Side-chain swaps in a nanobody against a Terriglobus ferredoxin

The surface this nanobody covers on its target, a (2Fe-2S) ferredoxin from Terriglobus, is largely helical and rich in acidic side chains, with some lysines and small hydrophobic patches among them. Every structure described here, and every gain, loss or tie, is estimated by computation rather than measured.

Target sequence: MAVPERQILVCINERDPSASRPSCRNEGSKKLKDELKDLVKDAGLKGRVRVLETSCMDQCEHAAVCVVYPDNVWYSFVKAKDAEEIVQEHLLNNRPVEHLLHDNPANLAHAERRAEKRN

Starting nanobody: QVQLVESGGGLVQAGGSLRLSCAASGFTLSNNRSRWYRQAPGKEREWVAAIFWLGNSTYYADSVKGRFTISRDNAKNTVYLQMNSLKPEDTAVYYCNVKKRISEDDFEDYWGQGTQVTVSA

Modelled complex:
């Protein structure tokens, strides 16, 4: 059995709902992971792409976060509704989804606002 | 109430063609992912084809590529599976499935009742 060509790692860390710092599971990441796994099957990518769960990857202000390896492409503020675009554009066609990128200026600004609301 | 009703199954000789239909009621298909599955006796249900809502992209299992075509007619609120060059191993109950988006993070799966396809040698 060959190793997958790509892996998408989805943070599923959960914090207490009263915690000031966000967590990916509280932002819907388990549902995102489930949708990604379903889509990988629906795209005929089973065995080529693996969907994996992780503990916290220390990007909580960007929650929910996932990352594609070996590409090292990080996505921010991801919801299950975004999964189809990630699979279609990135995993099948090698086109990173620009509006979801961690380093997209709008997402950086959003994460900064979340960090400010914490205090 | 959401309902999916398949039709178009039947008995066909190897090399023949059939078109399956899946008519949706209670919601529109246009913003939802649609899929076809099949289940042969004594086997697990297997994925056959999908049509994504984004860009209407279509995807197929290796066993049916080049022979089957999934399509969607939004005006008729119906998903189709055109099956050409049928083989005895295509014999199965074919199920329509729609993964309906409820919210940004929630989806519901809806299944049809299934339609029998039998391909004789």
């Amino acid at each position: 059995m060959a190793v997958p060509e790509r892996q998408i790692l989805v943070c599923i860390n959960e914090r207490d709902p009263s915690a000031s710092r966000p967590s990916c599971r509280n932002e819907g990441s388990k549902k995102l992971k489930d949708e990604l796994k379903d889509l990988v099957k629906d795209a005929g990518l089973k065995g080529r792409v693996r969907v994996l769960e992780t503990s916290c990857m220390d990007q909580c202000e960007h929650a929910a976060v996932c990352v594609v390896y070996p590409d090292n492409v990080w996505y921010s503020f991801v919801k299950a509704k975004d999964a189809e675009e990630i699979v279609q554009e990135h995993l099948l066609n090698n086109r990173p989804v620009e509006h979801l990128l961690h380093d997209n200026p709008a997402n950086l600004a959003h994460a900064e606002r979340r960090a400010e609301k914490r205090n | 109430q959401v309902q999916l009703v398949e039709s178009g199954g039947g008995l066909v000789q190897a090399g023949g063609s059939l078109r399956l239909s899946c008519a949706a009621s209670g919601f529109t298909l246009s913003n939802n992912r649609s899929r076809w599955y099949r289940q042969a006796p004594g086997k697990e249900r297997e994925w056959v084809a999908a049509i994504f809502w984004l860009g209407n992209s279509t995807y197929y299992a290796d066993s049916v590529k080049g022979r089957f075509t999934i399509s969607r007619d939004n005006a008729k609120n119906t998903v189709y599976l055109q099956m050409n060059s049928l083989k005895p191993e295509d014999t199965a109950v074919y199920y329509c499935n729609v993964k309906k988006r409820i919210s940004e993070d929630d989806f519901e799966d809806y299944w049809g009742q299934g339609t029998q396809v039998t391909v004789s040698a």

Numbering runs sequentially along each chain and follows no antibody scheme. At the start, the binder's R33, R35 and K99 face an acidic stretch of the target formed by E35, D38 and D42. The binder's CDR2 loop lies against target A43, E84 and Q88, while its CDR3 reaches target K31, K79, A80 and K81. Every swap is made in the binder, and each variant is compared with the reference, the best design so far.

1. What happens with Y59H in CDR2 and E104D in CDR3? The pair is predicted to improve binding and becomes the reference. Like the tyrosine, H59 rests against target A43 and L92, but it also touches D42, a plausible partner for a small polar ring. D104 keeps the glutamate's contacts, including backbone hydrogen bonds with target A80 and K81. Binder F52 gains target V87, while binder L54 loses a backbone hydrogen bond to Q88. The contacts change more at position 59, but neither swap is tested alone.

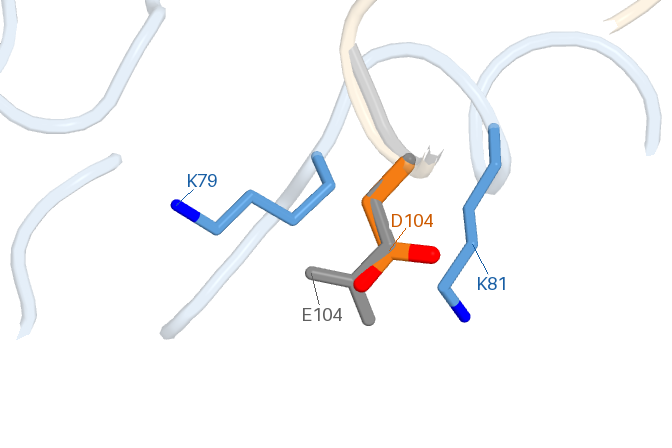
E104D beside target K79 and K81, with the old side chain in gray, the new one in orange and target residues in blue. Throughout, dashed lines are the polar contacts of just the one model drawn; a bond that most other predictions lack is treated as absent in the text.

2. How does the design respond to F52W in CDR2 with D105E in CDR3? The calculation disfavors this variant. W52 covers the same target patch as the phenylalanine, including L39, A43 and V87, and adds a hydrogen bond to D42. However, binder R33 loses its salt bridge to D42, and binder R35 no longer lies snugly against that residue, so the larger ring may be crowding the arginines. E105 retains a salt bridge to target K79 but drops the hydrogen bond to the A80 backbone.

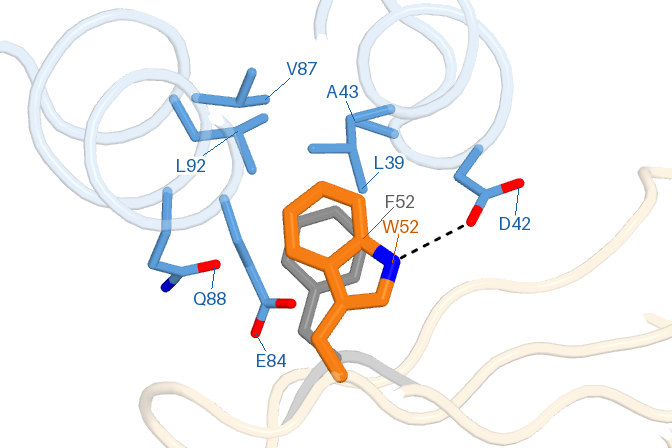
F52W among target L39, D42, A43, E84, V87 and Q88.

3. What follows from L54F in CDR2 and K99Q in CDR3? Together they are predicted to impair binding. F54 preserves the leucine's contacts and extends to target E89. Neutral Q99, though, has only a hydrogen bond to target E35 where the lysine had salt bridges to E35 and D38. Binder R33 and R35 also lose their bridges to D38, so weaker charge pairing is the likelier cause.

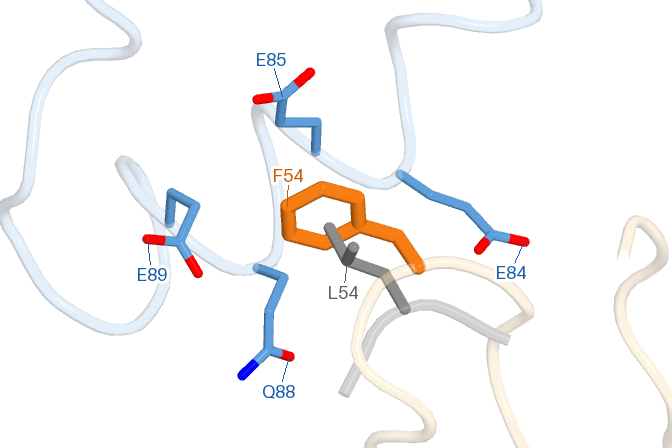
L54F next to target E84, E85, Q88 and E89.

4. How do S57F in CDR2 and R101I in CDR3 fare? They are disfavored by the calculation. F57 trades the serine's hydrogen bond to target Q88 for packing, and I101 gives up the arginine's contact with target K81 without finding another. Binder H59 picks up a hydrogen bond to Q88 and binder D104 a salt bridge to K81, but F52 and L54 each lose some packing. The bulky ring may be unsettling CDR2, although either swap could be responsible.

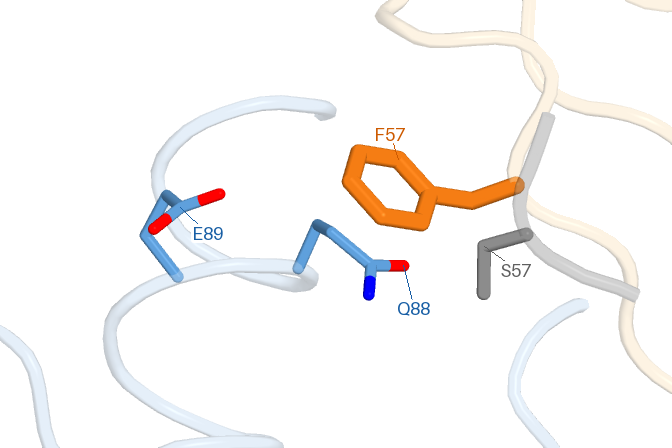
S57F near target Q88 and E89.

5. What is the effect of G55R in CDR2 combined with K99R in CDR3? This variant is favored by the calculation, and both swaps enter the reference. The glycine had no lasting contact, whereas R55 lies along target Q88 and E89 and forms a salt bridge with E89, despite coming near the positive R95. R99 keeps the lysine's bridges to target E35 and D38 and adds packing against E35. Both arginines suit their acidic neighbors, and the credit cannot be divided between them.

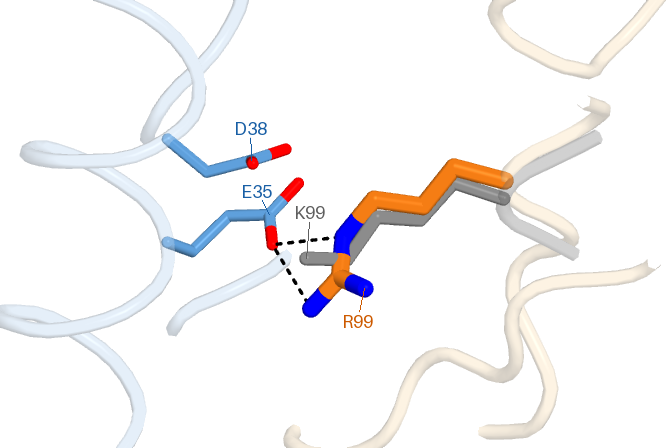
K99R facing target E35 and D38.

6. What does H59L do on its own in CDR2? It is predicted to impair binding severely. Leucine still meets target A43 and L92 but no longer reaches D42. Binder R33 loses its salt bridge to D42, and both R33 and R35 lose packing there. The histidine therefore seems to help organize the binder around this aspartate, which a purely hydrophobic side chain may be unable to do.

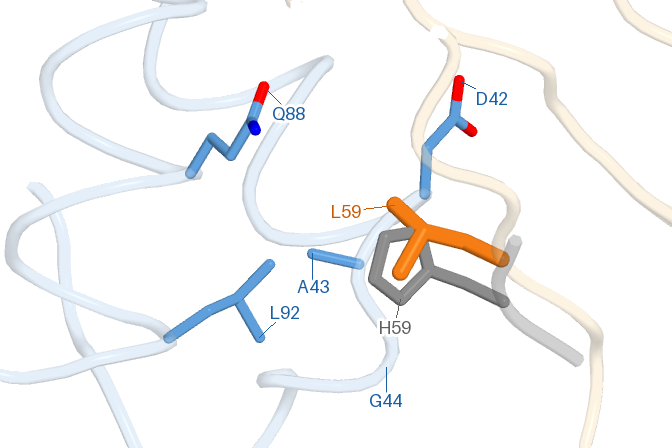
H59L beside target D42, A43 and L92.

7. Where do the CDR2 swaps F52V and L54M lead? The calculation strongly disfavors them. M54 reproduces the leucine's contacts, but V52 retains only target E84, letting go of L39, D42, A43 and V87. Binder H59 also slips off D42. The probable explanation is that valine is too short to fill the hydrophobic patch under the phenylalanine ring.

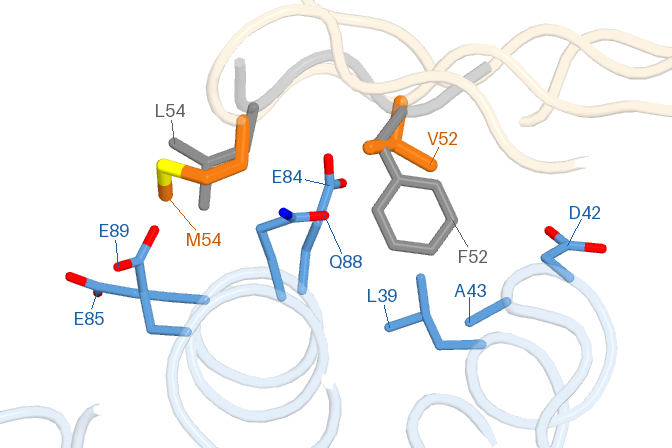
F52V and L54M with target L39, D42, A43, E84, E85 and Q88.

8. What about F52W alone? This swap is predicted to impair binding. W52 touches target Q88 but loses D42, and once more binder R33 loses its D42 salt bridge while R33 and R35 both lose packing on that residue. Tryptophan is thus enough to cause the disturbance seen in variant 2. With the valine result, this suggests a site sized for phenylalanine.

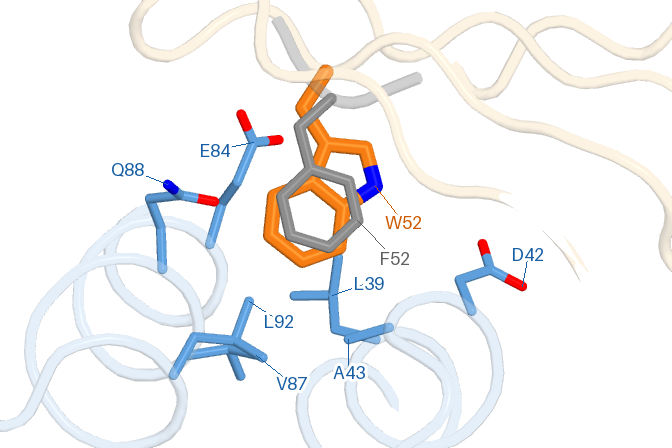
F52W against target L39, D42, A43, E84, V87 and Q88.

9. What comes of D104E and D105N in CDR3? Predicted binding is essentially unchanged, and the reference stays. E104 makes the same contacts as the aspartate, and its hydrogen bonds to target A80 and K81 use the backbone, which may explain why either length serves. D105 only grazes the target in the current reference. N105 settles against target K31, K79 and A80 and hydrogen-bonds to the A80 backbone, without a net benefit.

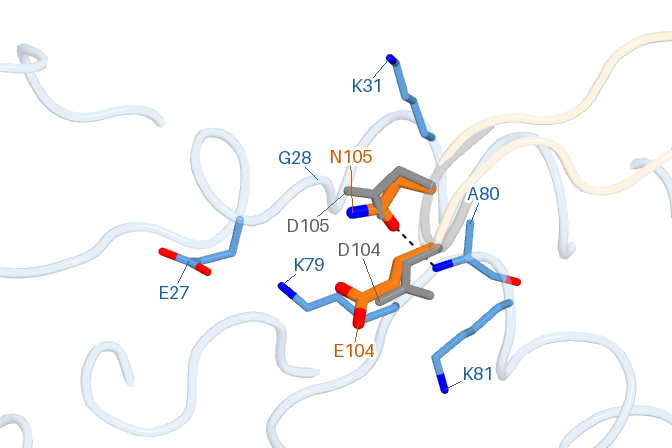
D104E and D105N near target K31, K79, A80 and K81.

10. How does CDR3 respond to R99L with D105K? The pair is heavily disfavored by the calculation. No reliable bound arrangement emerges, so the new contacts cannot be described. Leucine cannot replace the arginine's salt bridges to target E35 and D38, and K105 would bring positive charge near target K31 and K79. Either change could contribute.

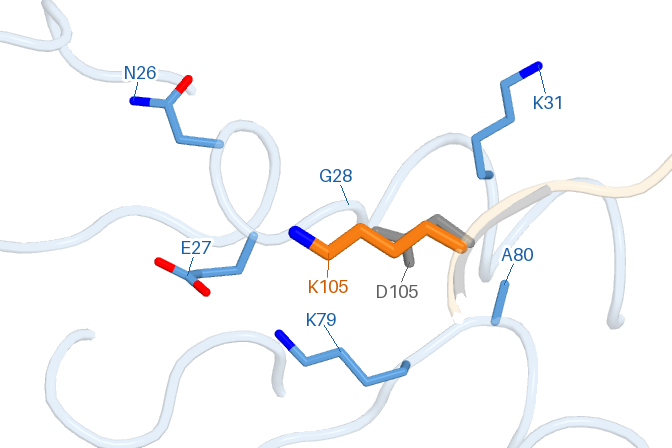
D105K with target E27, G28, K31, K79 and A80.

11. What results from R33Y in CDR1 and R55V in CDR2? These swaps are predicted to impair binding greatly, and the nanobody's placement becomes too uncertain for its contacts to be read. In the reference, R33 bridges to target E35, D38, D42 and E84, and R55 to E89. Both replacements are uncharged. Losing R33 plausibly matters more, since earlier designs dock with glycine at position 55.

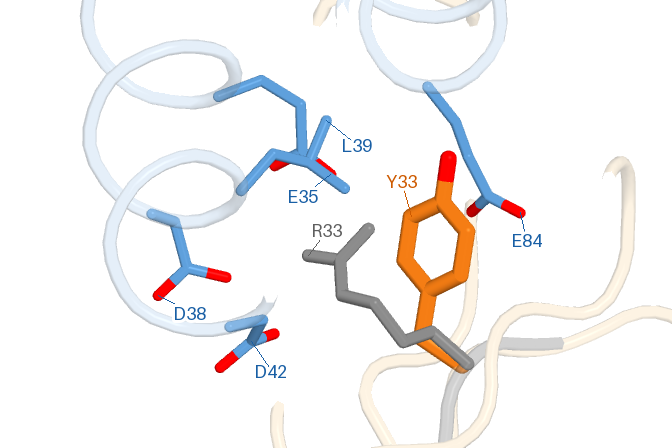
R33Y, with the variant laid onto the earlier design's pose, among target E35, D38, L39, D42 and E84.

12. How do L54D and S57P affect CDR2? The calculation disfavors the combination. D54 keeps the backbone hydrogen bond to target E84 but loses the leucine's packing on E84, E85 and Q88, and it puts a negative charge beside glutamates. P57 touches target Q88 but cannot donate the serine's hydrogen bond, though binder H59 forms one instead. Charge repulsion and a stiffer loop are both possible causes.

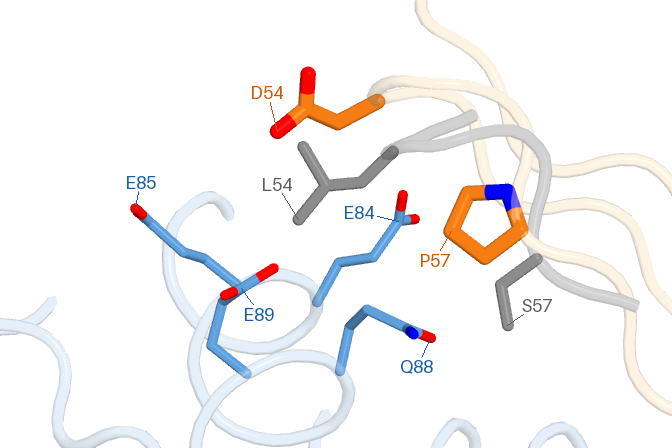
L54D and S57P beside target E84, E85, Q88 and E89.

13. What does D105Y do in CDR3? The calculation finds it about neutral, so it is not carried forward. Y105 leans on target G28 and K79, which the aspartate only brushed, and binder D104 gains a salt bridge to K79. Meanwhile, binder W47 loses a hydrogen bond to target D42 and binder F107 loses contact with K81. Position 105 appears to be a tolerant edge of the interface.

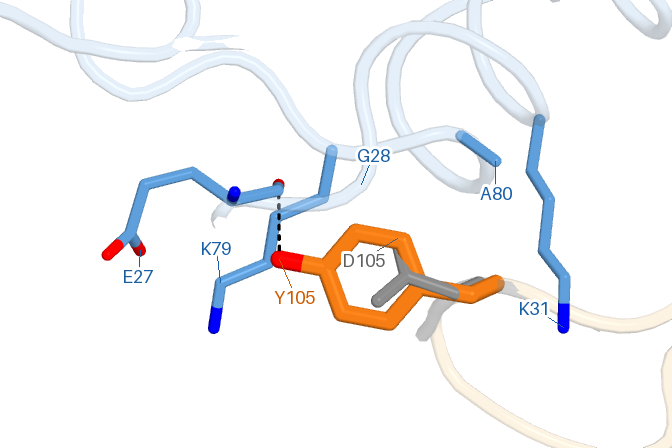
D105Y near target E27, G28, K31, K79 and A80.

14. What happens when R55P in CDR2 accompanies R99I in CDR3? Predicted binding is sharply impaired. P55 has no persistent contact, so the salt bridge to target E89 is gone. I99 only skims target D38 and bridges to neither it nor E35. Binder F52 and H59 also lose target V87 and L92, respectively. Every variant with a neutral residue at 99 has lost ground, which points to a need for positive charge, though each carries a second swap.

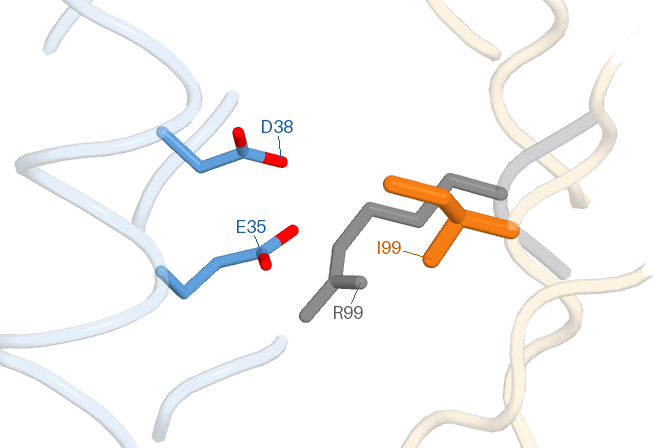
R99I opposite target E35 and D38.

15. How does R101Y fare in CDR3? It is disfavored by the calculation. Y101 removes a close approach of like charges with target K81, keeps the packing there and adds a hydrogen bond to target E35. However, binder R99 shifts its packing from E35 to D38, and binder R33 loses its salt bridge to E84. The local gains seem to come at the expense of the surrounding arginine network.

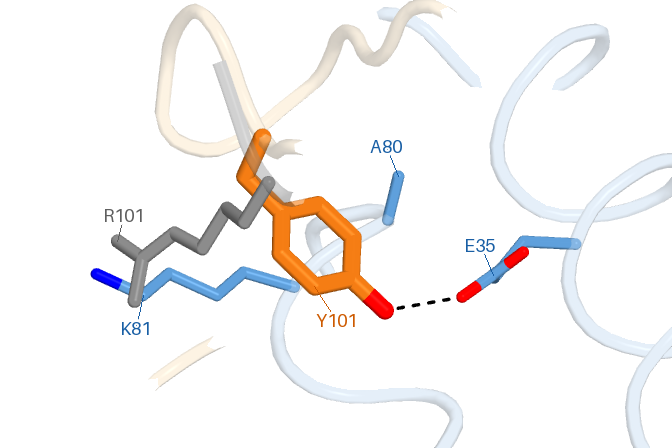
R101Y with target E35, A80 and K81.

16. What is the effect of W53R in CDR2? This swap is predicted to improve binding and joins the reference. R53 keeps the backbone hydrogen bond to target E84 but loses the tryptophan's other hydrogen bond and its packing there. The contacts do not explain the gain. Longer-range attraction to the acidic surface is one possibility.

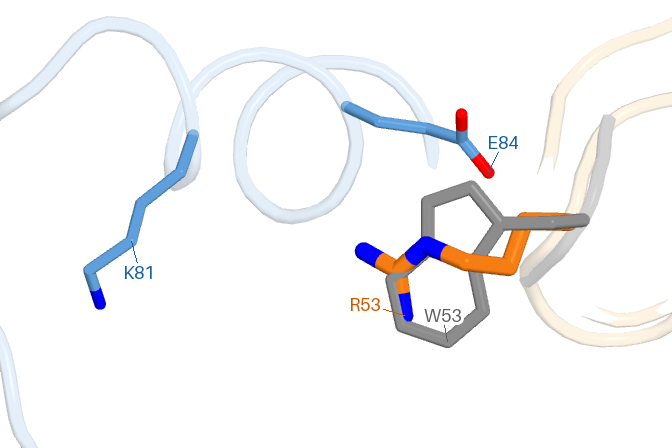
W53R near target K81 and E84.

17. What follows from R35M in CDR1 with H59Q in CDR2? The calculation disfavors this variant by a wide margin. M35 still touches target D42 but cannot form the arginine's salt bridges to D38 and D42. Q59 keeps target A43 and L92 while losing D42 and the histidine's hydrogen bond to the A43 backbone. Binder Y37 gains a hydrogen bond to D42, but W47 loses one, and R33 loses its D38 bridge. Both swaps probably erode the same acidic anchor.

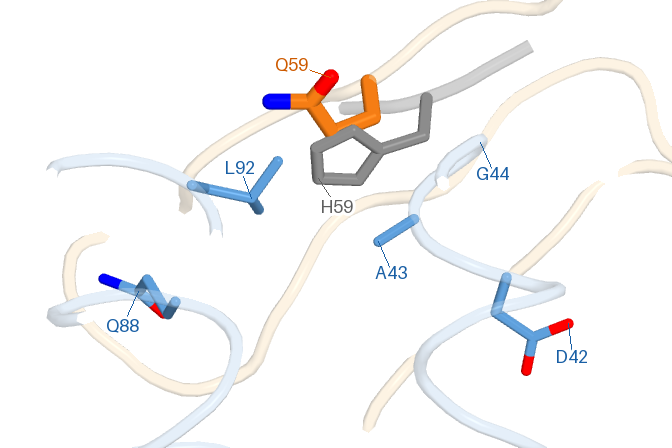
H59Q beside target D42, A43, Q88 and L92.

The best design overall is variant 16, which carries W53R, G55R, Y59H, K99R and E104D. The calculation strongly favors it over the starting nanobody and models its interface with confidence.

Final nanobody: QVQLVESGGGLVQAGGSLRLSCAASGFTLSNNRSRWYRQAPGKEREWVAAIFRLRNSTHYADSVKGRFTISRDNAKNTVYLQMNSLKPEDTAVYYCNVRKRISDDDFEDYWGQGTQVTVSA

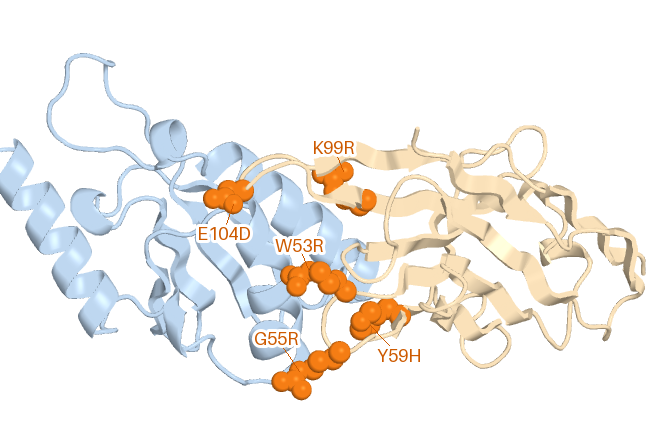
The whole final complex, with the target in pale blue, the binder in pale orange and side chains that differ from the start as orange spheres.

The predictions favor a binder that meets this target's acids with positive side chains. Binder R33, R35 and R99 carry the interface at target E35, D38 and D42, with R33 also reaching E84 and R55 pairing with E89. Arginine is also preferred to tryptophan at binder position 53, and to tyrosine at 101.

Beside this network, the predictions favor phenylalanine at binder position 52, over target L39, A43 and V87, and histidine at 59, between target D42, A43 and L92. Binder L54 and S57 are worth keeping near target Q88, though their replacements are tested only in pairs. Binder position 104 holds target A80 and K81 through its backbone and appears to accept either acid, while 105 tolerates asparagine or tyrosine.

The changes to avoid, by these estimates, are neutralizing the central arginines, enlarging or shrinking the side chain at 52, putting leucine at 59, and adding local contacts that displace the existing salt bridges, especially those to target D42.